Scientist: The target is a phage head-tail adapter protein from Bacillaceae.

Target sequence: MSRWSEVIKFVKVEQTTDDDGFPVTTETVGDNVFANKKSVRSAEFYQAAQQGFELQVMFEVRSIDYNDERILLWCEKKYEIVRTYEKTDIIELVCRIFDGVRA

Starting minibinder: DPEVSEAELRLLKSAMVTVIERVIREGGSENAVLRAHVERMASLFEMVENGEKPKTEENVDEIFEAGMDVIWAFHEANQ

Predicted starting complex, target first:
């Protein structure tokens, strides 16, 4: 019974305008979302070692919890969601280290 | 109970050496934070290799965790 034992938080990035008309980027961190981590640490390390230190992790979440966010937090670190694979009630998220570039 | 095989330890050592060589090639040995993470990873592997720690999945996973910290520190150093 270790399924759904990981906790992530989605980050919503919005561009708005302040009272003076200047653009403002706002990040809103969502509530806890339970997830299955699909990638294992050994595979993550071997892939990064062989592929230019690109770190990838994979999660499953319930489709109802995902609203097309592009960033998530896991273990206090930001990850960029680069691909999704939707199943009926489950969506798989392929993530990589967030490198500081904002959309 | 089950121990990590010698073949698996050789694969891990090879990957670890690849990571260390990349860090050195990129000048990371002069970065104190990155060097500390590399030293921790290498030390943990040596303890398992020389028998100070048993070859358990838990002890080997700690080496992988240290390796991931090297990767993260590398990205932070090269932003």
């Amino acid at each position: 019974m270790s399924r759904w034992s990981e906790v992530i938080k989605f980050v919503k990035v919005e561009q708005t305008t302040d009272d003076d008309g200047f653009p403002v980027t706002t990040e809103t961190v969502g509530d806890n979302v339970f997830a299955n981590k699909k990638s294992v640490r050994s595979a993550e390390f071997y892939q990064a070692a062989q592929q230019g230190f690109e770190l990838q992790v994979m999660f499953e979440v319930r489709s109802i919890d995902y609203n097309d966010e592009r960033i998530l937090l896991w273990c206090e670190k930001k990850y960029e969601i680069v691909r999704t694979y939707e199943k009926t009630d489950i969506i798989e998220l392929v993530c990589r280290i967030f490198d500081g570039v904002r959309a | 109970d089950p121990e990590v095989s010698e073949a698996e330890l050789r694969l891990l050592k090879s990957a670890m050496v690849t990571v260390i060589e990349r860090v050195i090639r990129e000048g990371g040995s002069e970065n104190a934070v990155l060097r500390a993470h590399v030293e921790r990873m290498a030390s943990l592997f040596e303890m398992v290799e020389n028998g100070e720690k048993p070859k358990t999945e838990e002890n080997v996973d700690e080496i992988f965790e240290a390796g991931m910290d090297v990767i993260w520190a590398f990205h932070e150093a090269n932003q």

Colleague: All structures and effects on binding here come from a model's predictions of the interface, not from measurement.

Scientist: What does A15G+I71L+F74L do to the starting binder?

Colleague: It gives a large predicted loss, so the starting design stays. Binder A15 in helix 1 originally lies against target F45 and Y46, while I71 and F74 in helix 3 meet target F53. The variant cannot be placed reliably. Glycine may loosen the helix and the leucines may fit poorly, but their effects can't be separated.

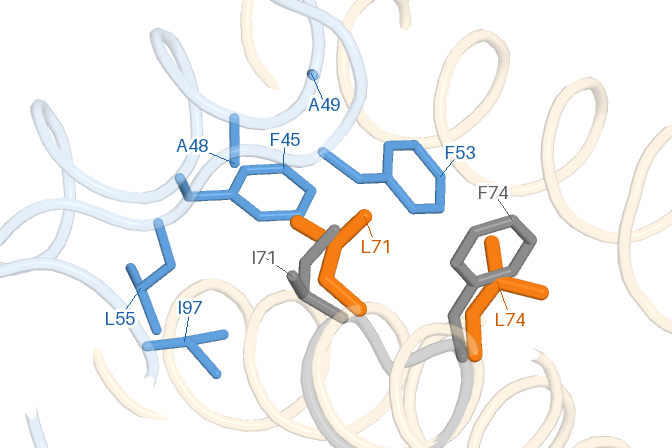
I71L and F74L overlaid on the earlier pose near target F45, A48 and F53, with old side chains gray, new ones orange and target residues blue. Here and below, any dashes link polar atoms that lie close in one sampled model; the description keeps to bonds found in a majority of the models.

Scientist: What about F64Y+W72L+F74W, all in helix 3?

Colleague: The modelled interaction gets stronger, and this becomes the best design so far. Binder Y64 keeps phenylalanine's contacts with target R41, S42, F45 and Y46 and adds a hydrogen bond to Y46. The smaller L72 retains target L55 but gives up K77, Y79 and I97, while W74 still covers target F53. Binder R22 gains a hydrogen bond to the backbone of target G52, though D61 loses its salt bridge to target R41. The tyrosine hydroxyl plausibly helps, but no single swap can take the credit.

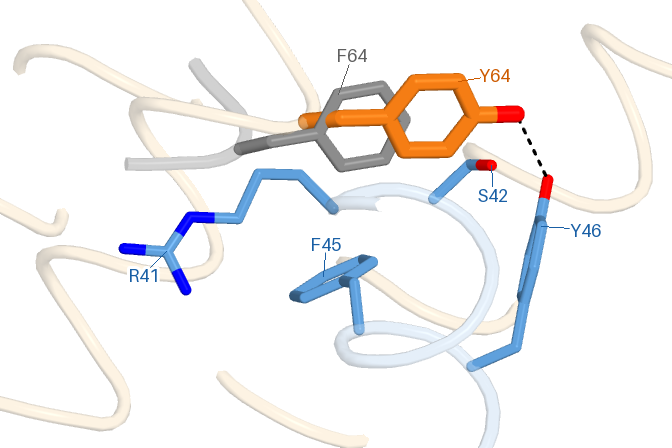
F64Y among target R41, S42, F45 and Y46.

Scientist: With those swaps carried forward, how does M68Y fare?

Colleague: It is strongly disfavored by the calculation. Binder M68, midway along helix 3, nestles among target R41, E44, F45 and L55. With tyrosine, no dependable binding arrangement emerges. A rigid ring may not fit where methionine can bend.

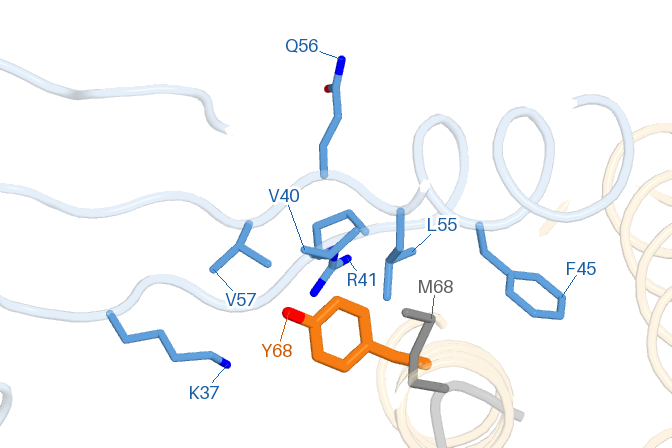
M68Y near target R41, F45 and L55.

Scientist: And I71F, one turn along?

Colleague: That is a far poorer predicted binder. Isoleucine touches target A48 and F53, and phenylalanine reaches F45 and A49 as well. However, binder R22 loses its hydrogen bond to target G52, and M68 loses target R41. The ring may win its extra contacts by crowding its neighbours.

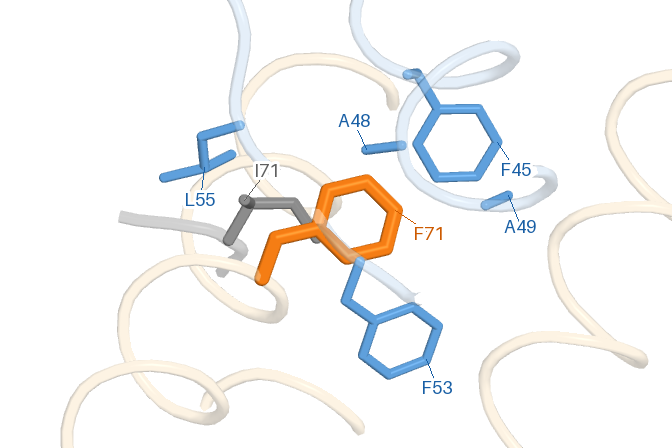
I71F beside target F45, A48, A49 and F53.

Scientist: What happens with A15S+M68F+H75R?

Colleague: The combination is predicted to diminish binding sharply. In the best design so far, H75 on helix 3 rests on target I97 and hydrogen-bonds to D99 and the F53 backbone. The swaps replace that histidine, add polarity at binder position 15 and put a ring at 68. The resulting complex is too uncertain to show which matters most.

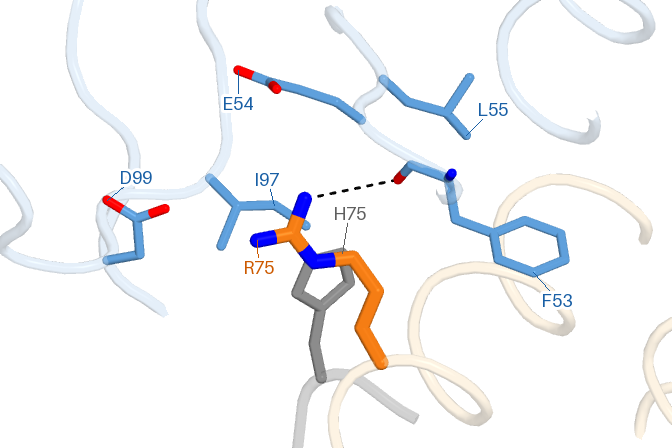
H75R near target F53, I97 and D99.

Scientist: How about W74Y?

Colleague: Predicted binding is essentially unchanged, and W74 stays. Either ring lies against target F53, suggesting some freedom in the choice of aromatic. Binder E65 loses a salt bridge to target R41 without an evident net cost.

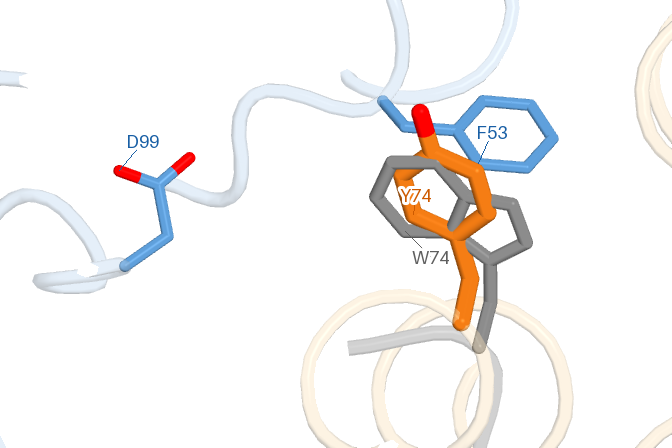
W74Y with target F53 and D99.

Scientist: What does H75I do?

Colleague: The modelled interaction gets much weaker, and the binder's position becomes uncertain. Isoleucine could in principle suit the hydrophobic target I97, but its side chain cannot form hydrogen bonds. Histidine's links to target D99 and the F53 backbone may be what is missed.

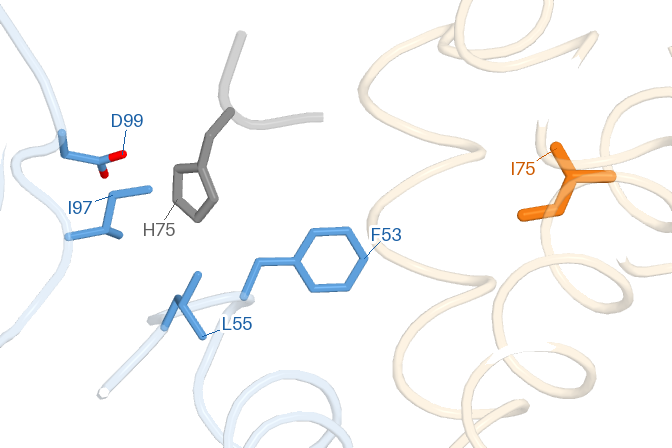
H75I overlaid on the earlier pose, near target F53, I97 and D99.

Scientist: And L12V+A15M+H75Y?

Colleague: A large predicted loss, with no trustworthy complex. In helix 1, binder L12 normally touches target F45 and makes a backbone hydrogen bond with Y46. Valine shortens that side chain, methionine adds bulk beside the same target rings, and tyrosine would move the polar group at binder position 75 outward. Any of these could contribute.

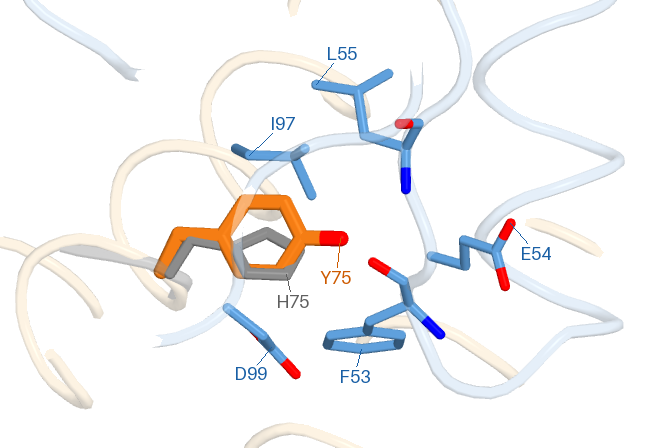
H75Y superimposed on the earlier pose, with target F53, I97 and D99.

Scientist: What comes of G67L in helix 3?

Colleague: The calculation disfavors it heavily. Glycine only grazes target F45, whereas leucine presses against it, and the binder shifts. Binder E8 gains interactions with target R41 and Y46, but L12 and A15 lose target F45, and L12's backbone hydrogen bond goes too. Glycine probably leaves room that the target's ring needs.

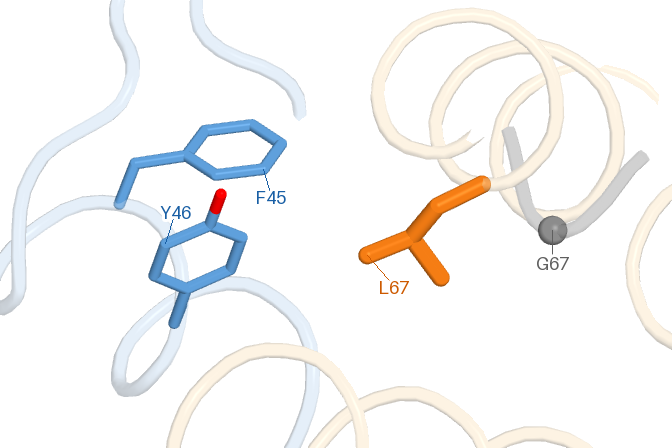
G67L next to target F45 and Y46.

Scientist: How does M68I fare?

Colleague: It is predicted to boost binding and joins the best design so far. Isoleucine meets the same target residues as methionine: R41, E44, F45 and L55. Around it, binder M16 and I71 gain contact with target F45, and D61 recovers its salt bridge to target R41, although H75 loses its hydrogen bond to target D99. A compact, branched side chain may seat the helices better than flexible methionine or a bulky ring.

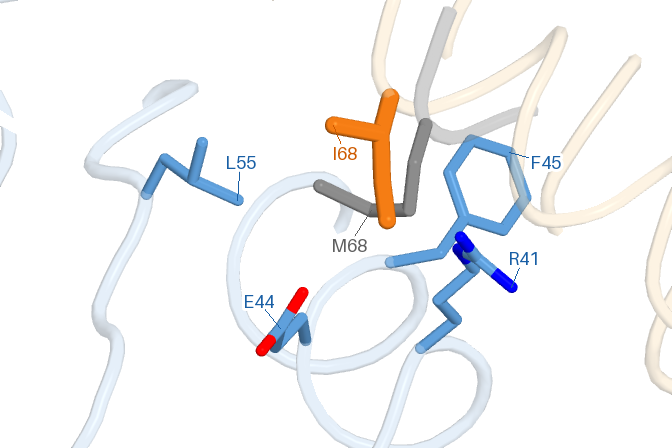
M68I among target R41, E44, F45 and L55.

Scientist: Building on that, what about E8Y+R22W+W74I?

Colleague: It makes a much poorer predicted binder, whose placement is unreliable. In helix 1, E8 only brushes target Y46, but R22 lies along target G52 and F53 and hydrogen-bonds to the G52 backbone. W74I also removes a ring from beside target F53. Disturbing that loop's partners is a plausible cause, though no swap is isolated.

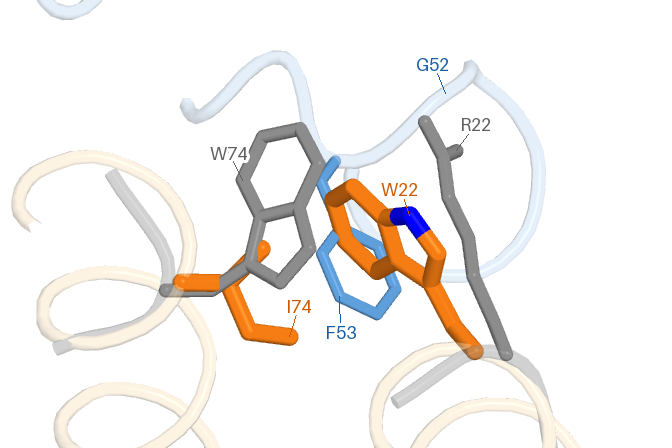
R22W and W74I overlaid on the earlier pose around target G52 and F53.

Scientist: What does H75R do by itself?

Colleague: It brings a predicted loss. Arginine keeps histidine's contact with target I97 and its hydrogen bond to the F53 backbone, and adds a salt bridge to D99. Yet binder M16 and M41, the latter in helix 2, lose target F45, and D61 loses its bridge to target R41. Accommodating the longer side chain may cost more elsewhere than it gains locally.

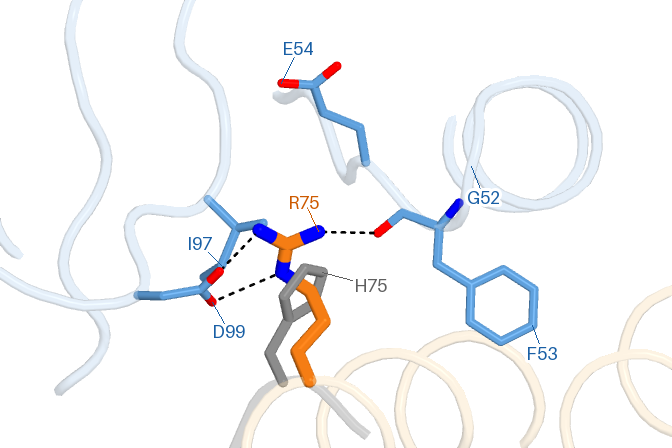
H75R beside target F53, E54, I97 and D99.

Scientist: And I71Y?

Colleague: The modelled interaction becomes far weaker, leaving no credible arrangement to inspect. Binder I71 now sits between target F45, A48 and F53. Since phenylalanine also fares badly here, ring size seems a likelier problem than the hydroxyl alone.

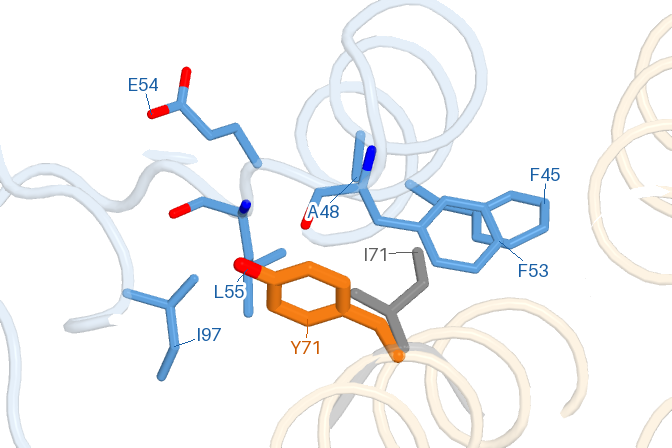
I71Y superimposed on the earlier pose among target F45, A48 and F53.

Scientist: What about L11N+V19F+Y64E?

Colleague: That design is predicted to diminish binding greatly. In helix 1, L11 touches target Y46, and V19 touches target F45, A49 and F53; neither replacement holds a consistent contact. Binder E64 keeps only target R41 of tyrosine's partners. Although L12 gains packing with target Y46, binder A15, M16 and M41 all lose target F45. Much of the hydrophobic cover appears to come away.

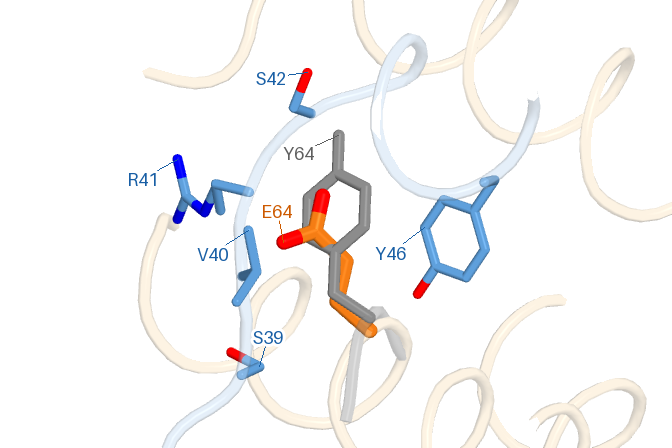
Y64E near target R41, S42 and Y46, with the old binder overlaid on the new pose.

Scientist: And V19F alone?

Colleague: It too is strongly disfavored by the calculation, and the binder finds no convincing position. Valine fits among target F45, A49 and F53, where phenylalanine is probably too large. This could account for the preceding loss, without showing that L11N or Y64E is harmless.

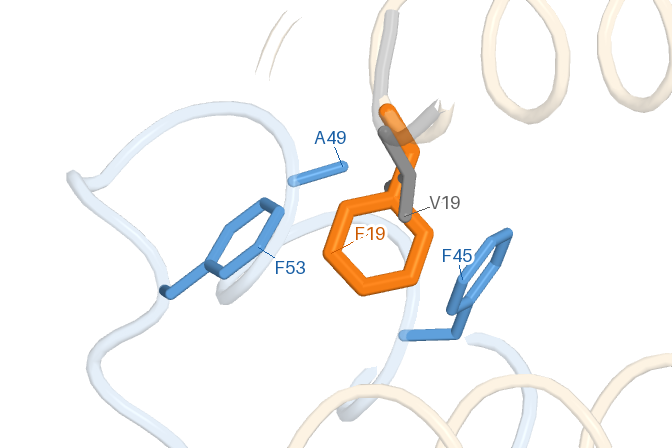
V19F overlaid on the earlier pose beside target F45, A49 and F53.

Scientist: What does L12I change?

Colleague: Predicted binding stays about level, so L12 is kept. Leucine contacts target F45 and makes a backbone hydrogen bond with Y46, whereas isoleucine only skims both. Binder M16 also loses target F45. The contacts don't explain why this costs so little.

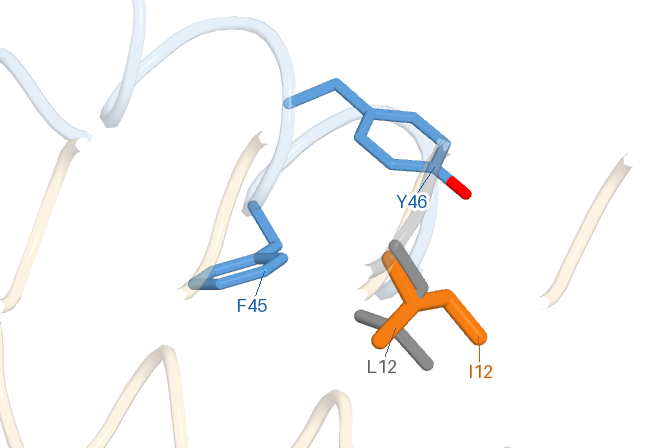
L12I next to target F45 and Y46.

Scientist: Which design is best overall?

Colleague: The one carrying F64Y+M68I+W72L+F74W. It is a far better predicted binder than the start, with a confidently modelled interface.

Final sequence: DPEVSEAELRLLKSAMVTVIERVIREGGSENAVLRAHVERMASLFEMVENGEKPKTEENVDEIYEAGIDVILAWHEANQ

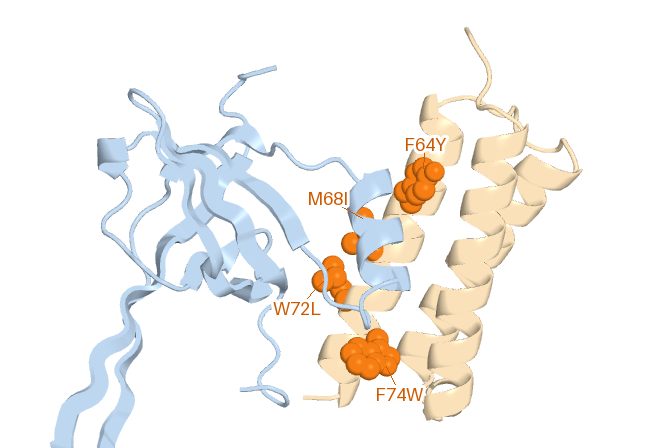
The final complex, with the target pale blue, the binder pale orange and side chains that differ from the start as orange spheres.

Scientist: So what does this target want from a binder?

Colleague: The predictions favor a close hydrophobic fit around target F45, Y46 and F53. On the binder, that means small A15 and G67, branched V19, I68 and I71, and aliphatic support at 11 and 12, with leucine or isoleucine serving at 12. Aromatics suit 64 and 74: tyrosine at 64, though favored only in combination, and tryptophan or tyrosine at 74.

Around that core, the favored design has R22 and H75 hydrogen-bonding to the target backbone at G52 and F53, acidic D61 and E65 pairing with target R41, and E76 pairing with target K77. The predictions argue against rings at binder positions 19, 68 and 71, bulk at 67, and isoleucine or arginine at 75. They also caution against gaining a local contact at the expense of the surrounding fit.